The starting design was a 92-residue minibinder that laid a set of β-strands against its target, a DUF951 family protein.

Target sequence: MYQVGNFVEMKKPHACTIKSTGKKANRWEITRVGADIKIKCSNCEHVVMMGRYDFERKMNKIID

Starting design: GIIIIRYYKLGNKSVKQITKKNQILYIVTFKHNGKSFEVIVEFFKEDGKYFVSVAYKIKEGSKERKYFYMRKVKKSKFDETFNKILKEIENQ

Here is the predicted structure of the unmutated complex.
């Protein structure tokens, strides 16, 4: 179960490179849970919105 | 913030309603014509405008169909829109 304030990892990282490690960012803060889900990248603050079931399909796991 | 959670029946439909300051979220489950439905309808206010977003899932046997859409709506039309959405989805 996920809620606003949780962080999640997506199955596919986006085109966002963490400067200190050279790795693609994949840590997203959940900022909205409704019929849609909004997530914000912890590295670049890019916001993605998607339908709830689409999010559930694309999410890998809840982290910390 | 005040969060109000209500559970009730609407005919053959079980409803969980979550009400917040700028959001009303309905989670509706029911069976109709051999199909199982989960329908999430959310009304919310953002930037002075009102919206409805809908995510729903229809299960028939092992087969599942999933949908999502969002559009503007007038606050005065929330109840009418909710009922219309449920009627339209159950006929799929």
């Amino acid at each position: 179960m996920y809620q606003v304030g949780n962080f999640v990892e997506m199955k596919k990282p986006h085109a966002c490179t963490i400067k200190s490690t050279g790795k693609k960012a994949n840590r997203w803060e959940i900022t909205r849970v409704g019929a849609d889900i909004k997530i914000k990248c912890s590295n670049c603050e890019h916001v993605v919105m998607m339908g709830r079931y689409d999010f559930e399909r694309k999410m890998n796991k809840i982290i910390d | 913030g005040i969060i109000i959670i209500r559970y009730y029946k609407l005919g053959n439909k079980s409803v969980k309603q979550i009400t917040k300051k700028n959001q009303i979220l309905y989670i509706v489950t029911f069976k109709h014509n051999g199909k199982s439905f989960e329908v999430i309808v959310e009304f919310f206010k953002e930037d002075g405008k009102y919206f409805v977003s809908v995510a729903y899932k229809i299960k028939e046997g092992s087969k599942e169909r999933k949908y999502f859409y969002m559009r503007k709506v007038k606050k005065s039309k929330f109840d009418e829109t909710f009922n219309k959405i449920l009627k339209e989805i159950e006929n799929q």

Binder residues Leu25, Ile40, Glu42, Ala55 and Phe68 gathered around the target's Gly34–Ala35 loop. On one flank, the binder's Glu42 and Phe44 met target Arg32; on the other, its Glu38, Lys57 and Lys66 met Tyr53 on a target helix. All structures and binding outcomes described here were predicted by computation, and none was measured.

## Variant 1: p.Lys57Ile

The replacement p.Lys57Ile left predicted affinity essentially unchanged. On binder strand 5, isoleucine rested against target Tyr53 as lysine had, suggesting that this contact needed no charge. The starting design was retained.

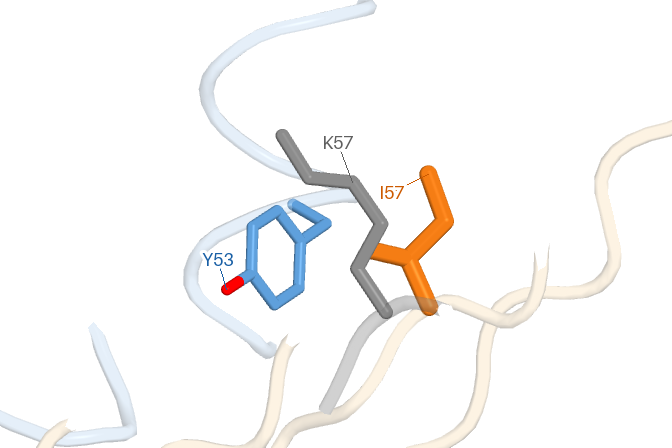
The p.Lys57Ile site, with the old side chain in gray, the new one in orange and target Tyr53 in blue. Throughout, dashed lines are the polar contacts of just the one model drawn; the discussion ignores those that don't recur across predictions.

## Variant 2: p.Glu38Gln

With p.Glu38Gln, computed binding went down. The glutamate on strand 4 had hydrogen-bonded to target Tyr53. A neutral amide may be a poorer acceptor, but the variant could not be placed reliably, so this remained an inference.

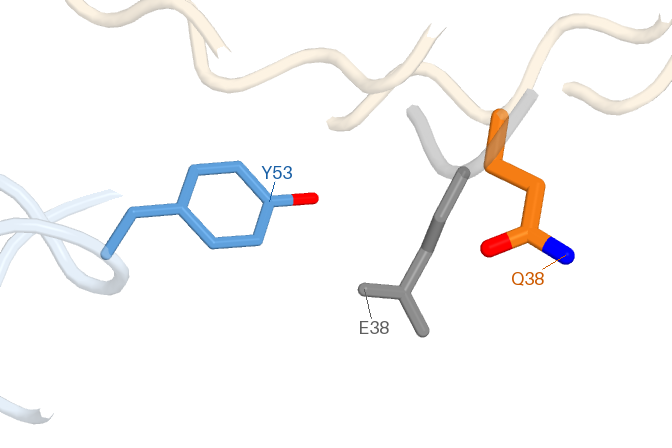
The replacement p.Glu38Gln beside target Tyr53.

## Variant 3: p.Phe44His

A predicted gain followed p.Phe44His, making this the best design so far. Histidine, on strand 4, preserved phenylalanine's packing against target Arg32 and added a hydrogen bond to it. Binder Glu46 also switched its salt bridge from target Lys38 to Arg32, and binder Gln23 hydrogen-bonded to the target's Val33 backbone, so several contacts may have contributed.

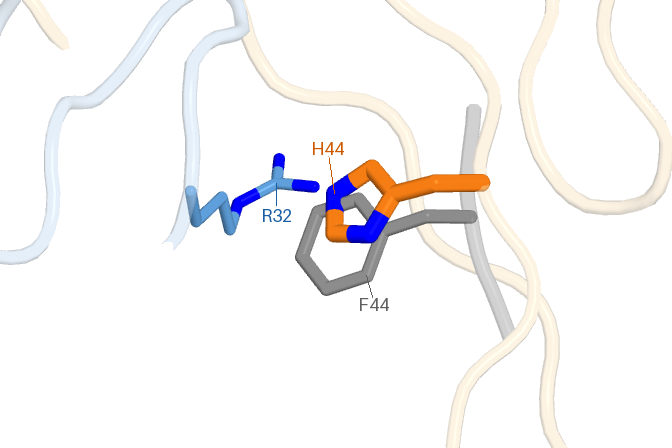
The replacement p.Phe44His beside target Arg32.

## Variant 4: p.Ile40Asp

The p.Ile40Asp variant was expected to be a weaker binder than the His44 design. Isoleucine on strand 4 had touched target Ala35, Arg52 and Tyr53; aspartate kept the Ala35 contact and formed a salt bridge with Arg52. Binder Leu25 and Phe68 lost their packing against the loop, which new contacts elsewhere apparently could not offset.

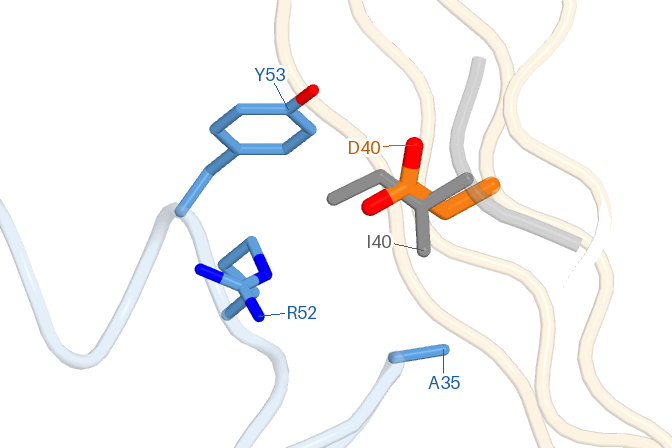
The p.Ile40Asp site with target Ala35, Arg52 and Tyr53.

## Variant 5: p.Ile40Gln

Predicted affinity was lower with p.Ile40Gln. Glutamine lay against target Arg52 and hydrogen-bonded to it, but gave up Ala35 and Tyr53. Binder Leu25 and Phe68 again lost their loop contacts, suggesting that isoleucine supported the surrounding nonpolar packing.

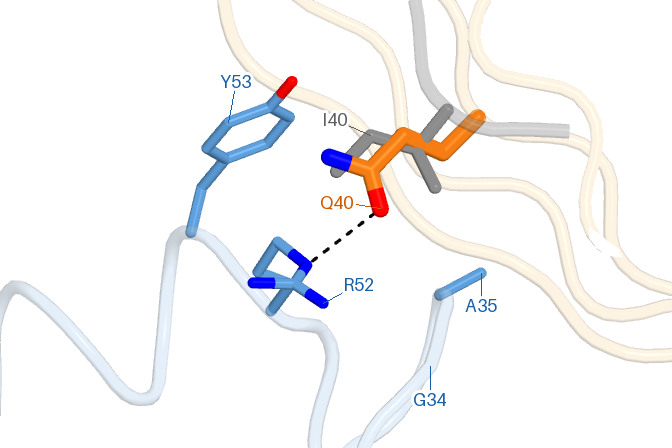
The p.Ile40Gln site with target Gly34, Ala35, Arg52 and Tyr53.

## Variant 6: p.Gln23Phe

The replacement p.Gln23Phe brought a large predicted loss. Glutamine on strand 3 had hydrogen-bonded to the backbone of target Val33, which a phenyl ring cannot do. The ring's bulk may also have interfered, although no dependable binding arrangement emerged to show it.

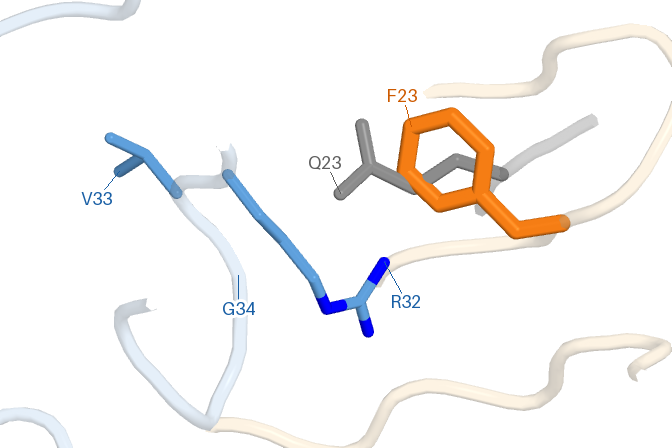
The replacement p.Gln23Phe near target Arg32, Val33 and Gly34.

## Variant 7: p.Leu25His

Computed binding fell sharply with p.Leu25His. Leucine on strand 3 had covered target Gly34, where the absence of a side chain allows close approach. A polar, rigid ring plausibly fitted that surface badly, but the variant's position on the target was uncertain.

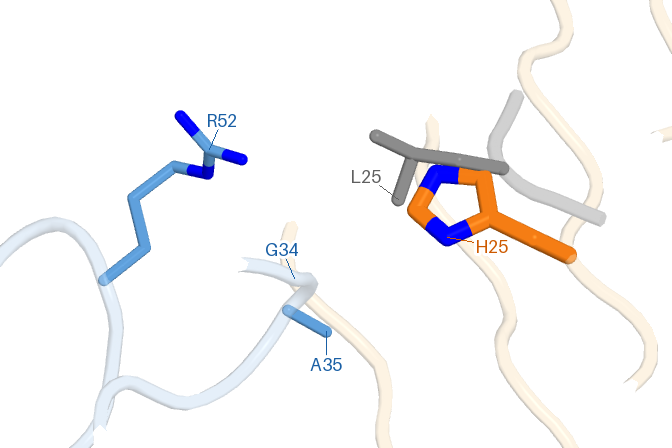
The p.Leu25His site with target Gly34, Ala35 and Arg52.

## Variant 8: p.Lys57Leu

The p.Lys57Leu variant was expected to bind about as well as the His44 design, which remained the best so far. Leucine took over the contact with target Tyr53, consistent with the hydrocarbon part of lysine having supplied that packing.

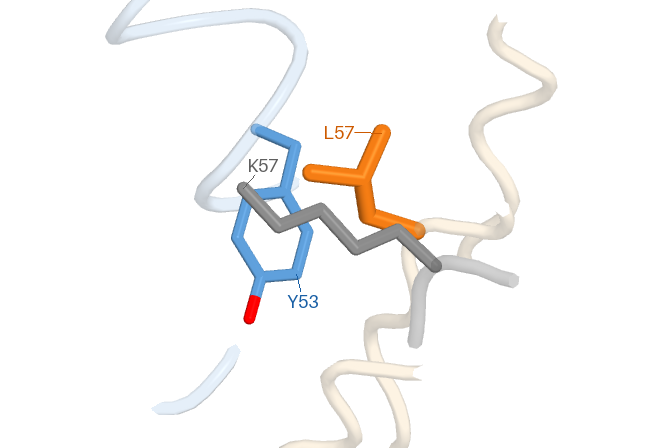
The replacement p.Lys57Leu beside target Tyr53.

## Variant 9: p.Lys66Asp

With p.Lys66Asp, predicted affinity was higher, and the replacement was carried forward alongside His44. Aspartate on strand 6 still touched target Tyr53 and added a salt bridge to Arg57. This charge pairing may explain the gain, which came even though binder Gln23 and His44 lost their contacts.

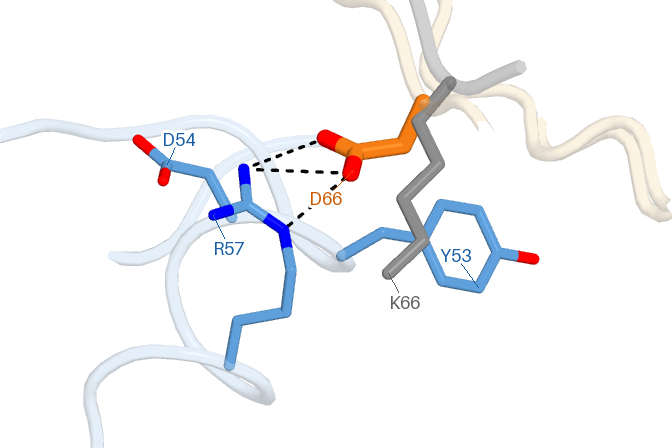
The p.Lys66Asp site with target Tyr53, Asp54 and Arg57.

## Variant 10: p.Ile40Asp

Made in the design carrying His44 and Asp66, p.Ile40Asp gave a predicted loss. Aspartate retained packing with target Ala35 and Tyr53, hydrogen-bonded to Tyr53 and paired with Arg52, yet binder Phe68 lost touch with Ala35. The added polar bonds perhaps failed to repay the cost of stripping water from a carboxylate.

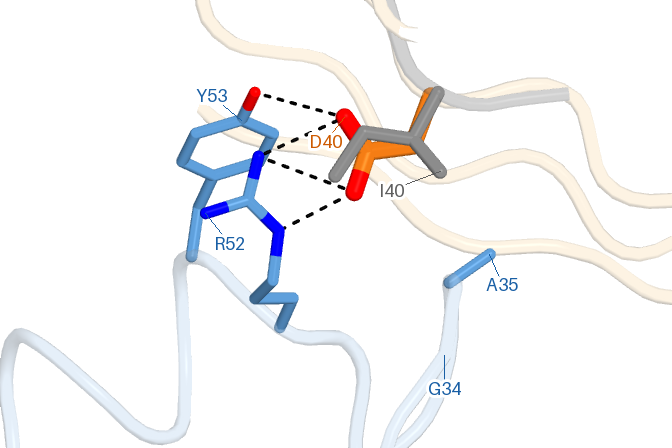
The replacement p.Ile40Asp among target Gly34, Ala35, Arg52 and Tyr53.

## Variant 11: p.Glu42Asp

Computed binding went up with p.Glu42Asp, which joined His44 and Asp66 in the best design so far. The shorter acid on strand 4 kept the salt bridge to target Arg32, the packing against Gly34 and the hydrogen bond to the Ala35 backbone, and still lay near the like-charged Asp36. It also packed against Ala35, while binder Gln23 and His44 regained their contacts. Removing one methylene probably allowed a snugger fit around the loop.

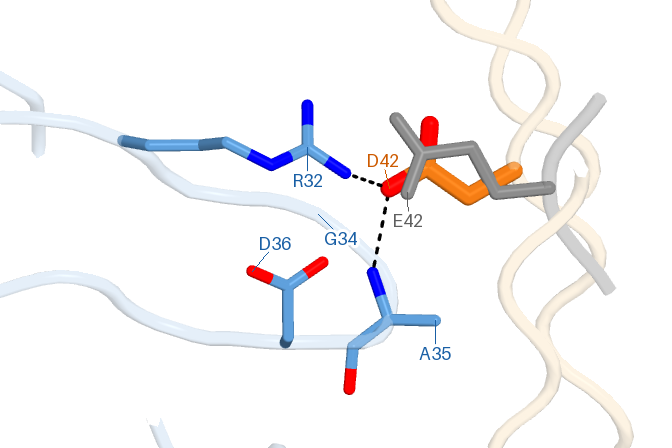
The p.Glu42Asp site with target Arg32, Gly34, Ala35 and Asp36.

## Variant 12: p.His44Phe

The reversion p.His44Phe made no appreciable difference to predicted affinity, and histidine stayed. Phenylalanine leaned on target Arg32 without the hydrogen bond, while binder Glu46 paired with target Lys38 and binder Ser53 and Met70 reached target Asp36. These contacts may have compensated in this background.

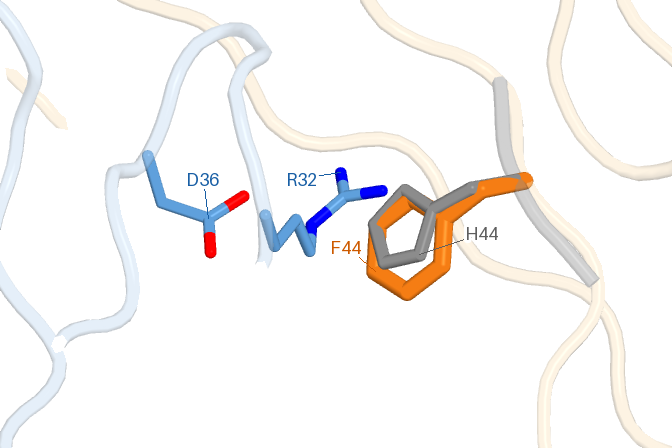
The replacement p.His44Phe with target Arg32 and Asp36.

## Variant 13: p.Ala55Ile

The p.Ala55Ile variant was expected to be a much weaker binder. Alanine's methyl group on strand 5 had nestled against target Ala35 and Tyr53. No trustworthy complex was obtained with isoleucine, most likely because there was too little room for a branched side chain.

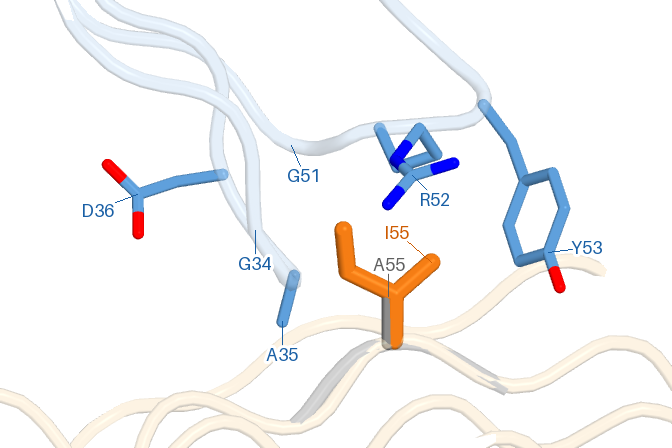
The p.Ala55Ile variant laid onto the earlier design's pose, with target Gly34, Ala35, Asp36, Gly51, Arg52 and Tyr53.

## Variant 14: p.His44Tyr

Computed binding held steady with p.His44Tyr, which was not kept. Tyrosine lost the hydrogen bond to target Arg32 but still lay against it, and binder Glu46 paired with target Lys38. An aromatic ring beside the arginine appeared sufficient in this design.

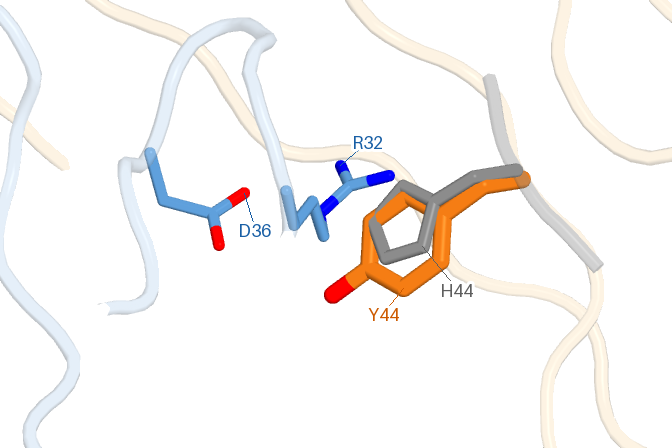
The p.His44Tyr site with target Arg32 and Asp36.

## Variant 15: p.Gln23Glu

The replacement p.Gln23Glu produced neither a predicted gain nor a loss, so glutamine remained. A salt bridge to target Arg32 took the place of the hydrogen bond to the Val33 backbone, seemingly an even trade between polar side chains of similar size.

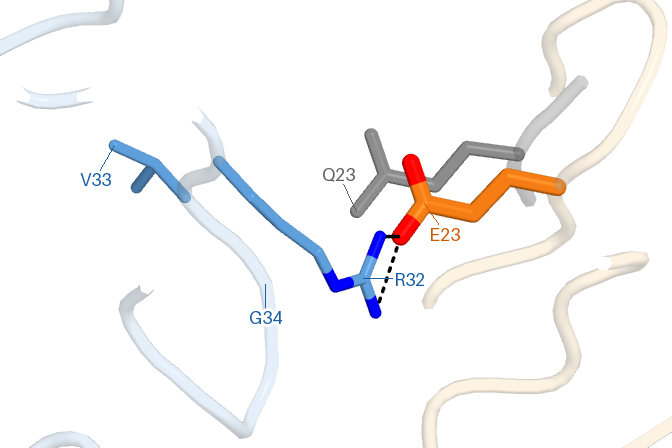
The replacement p.Gln23Glu near target Arg32, Val33 and Gly34.

## Variant 16: p.Asp66Lys

After the reversion p.Asp66Lys, predicted affinity was about the same, and aspartate was retained. Lysine touched target Tyr53 but lacked the salt bridge to Arg57. New bonds from binder Glu46 to target Arg32 and Lys38, and from binder Ser53 to target Asp36, may have made up the difference.

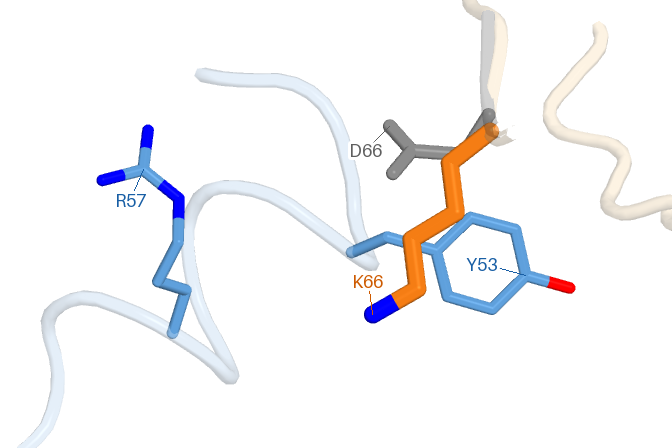
The p.Asp66Lys site with target Tyr53 and Arg57.

## Variant 17: p.Met70Tyr

With p.Met70Tyr, computed binding stayed level, and the replacement was not carried forward. Methionine on strand 6 had only grazed target Asp36 and Met49, whereas tyrosine packed against Met49, and binder Glu46 and Ser53 gained polar bonds. The contacts did not explain why no benefit followed.

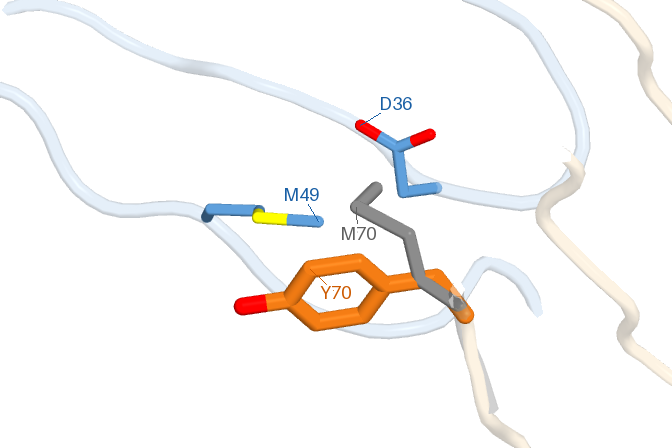
The replacement p.Met70Tyr with target Asp36 and Met49.

## What the target favored

The best design overall was variant 11, which combined p.Phe44His, p.Lys66Asp and p.Glu42Asp. Its predicted affinity was far higher than that of the starting design, and its interface was modelled with confidence.

Final design: GIIIIRYYKLGNKSVKQITKKNQILYIVTFKHNGKSFEVIVDFHKEDGKYFVSVAYKIKEGSKERDYFYMRKVKKSKFDETFNKILKEIENQ

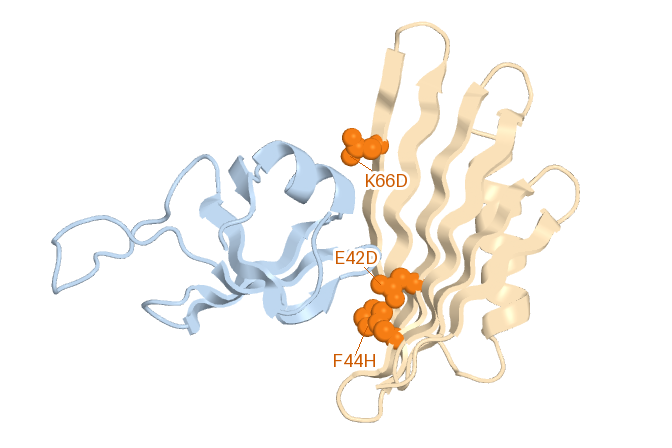
The whole final complex, with the target in pale blue, the binder in pale orange and the side chains that differ from the start as orange spheres.

The predictions favored a close, largely nonpolar fit around the target's Gly34–Ala35 loop, supplied by binder Leu25, Ile40 and a small Ala55, together with Phe68, which was never varied. Polar partners completed the site: a short acid at binder position 42 for target Arg32 and the Ala35 backbone, glutamate at 38 for target Tyr53, and glutamine or glutamate at 23.

Other binder positions were more forgiving. His44 and Asp66 each gave a predicted gain when introduced, but either could be reverted singly with little effect once Asp42 was present. Position 44 then accepted each aromatic ring tried, and position 57 had tolerated lysine, leucine or isoleucine.

The predictions disfavored added bulk at binder position 55, phenylalanine at 23, histidine at 25, a neutral amide at 38 and polar side chains at 40, even when those at 40 formed new hydrogen bonds or salt bridges.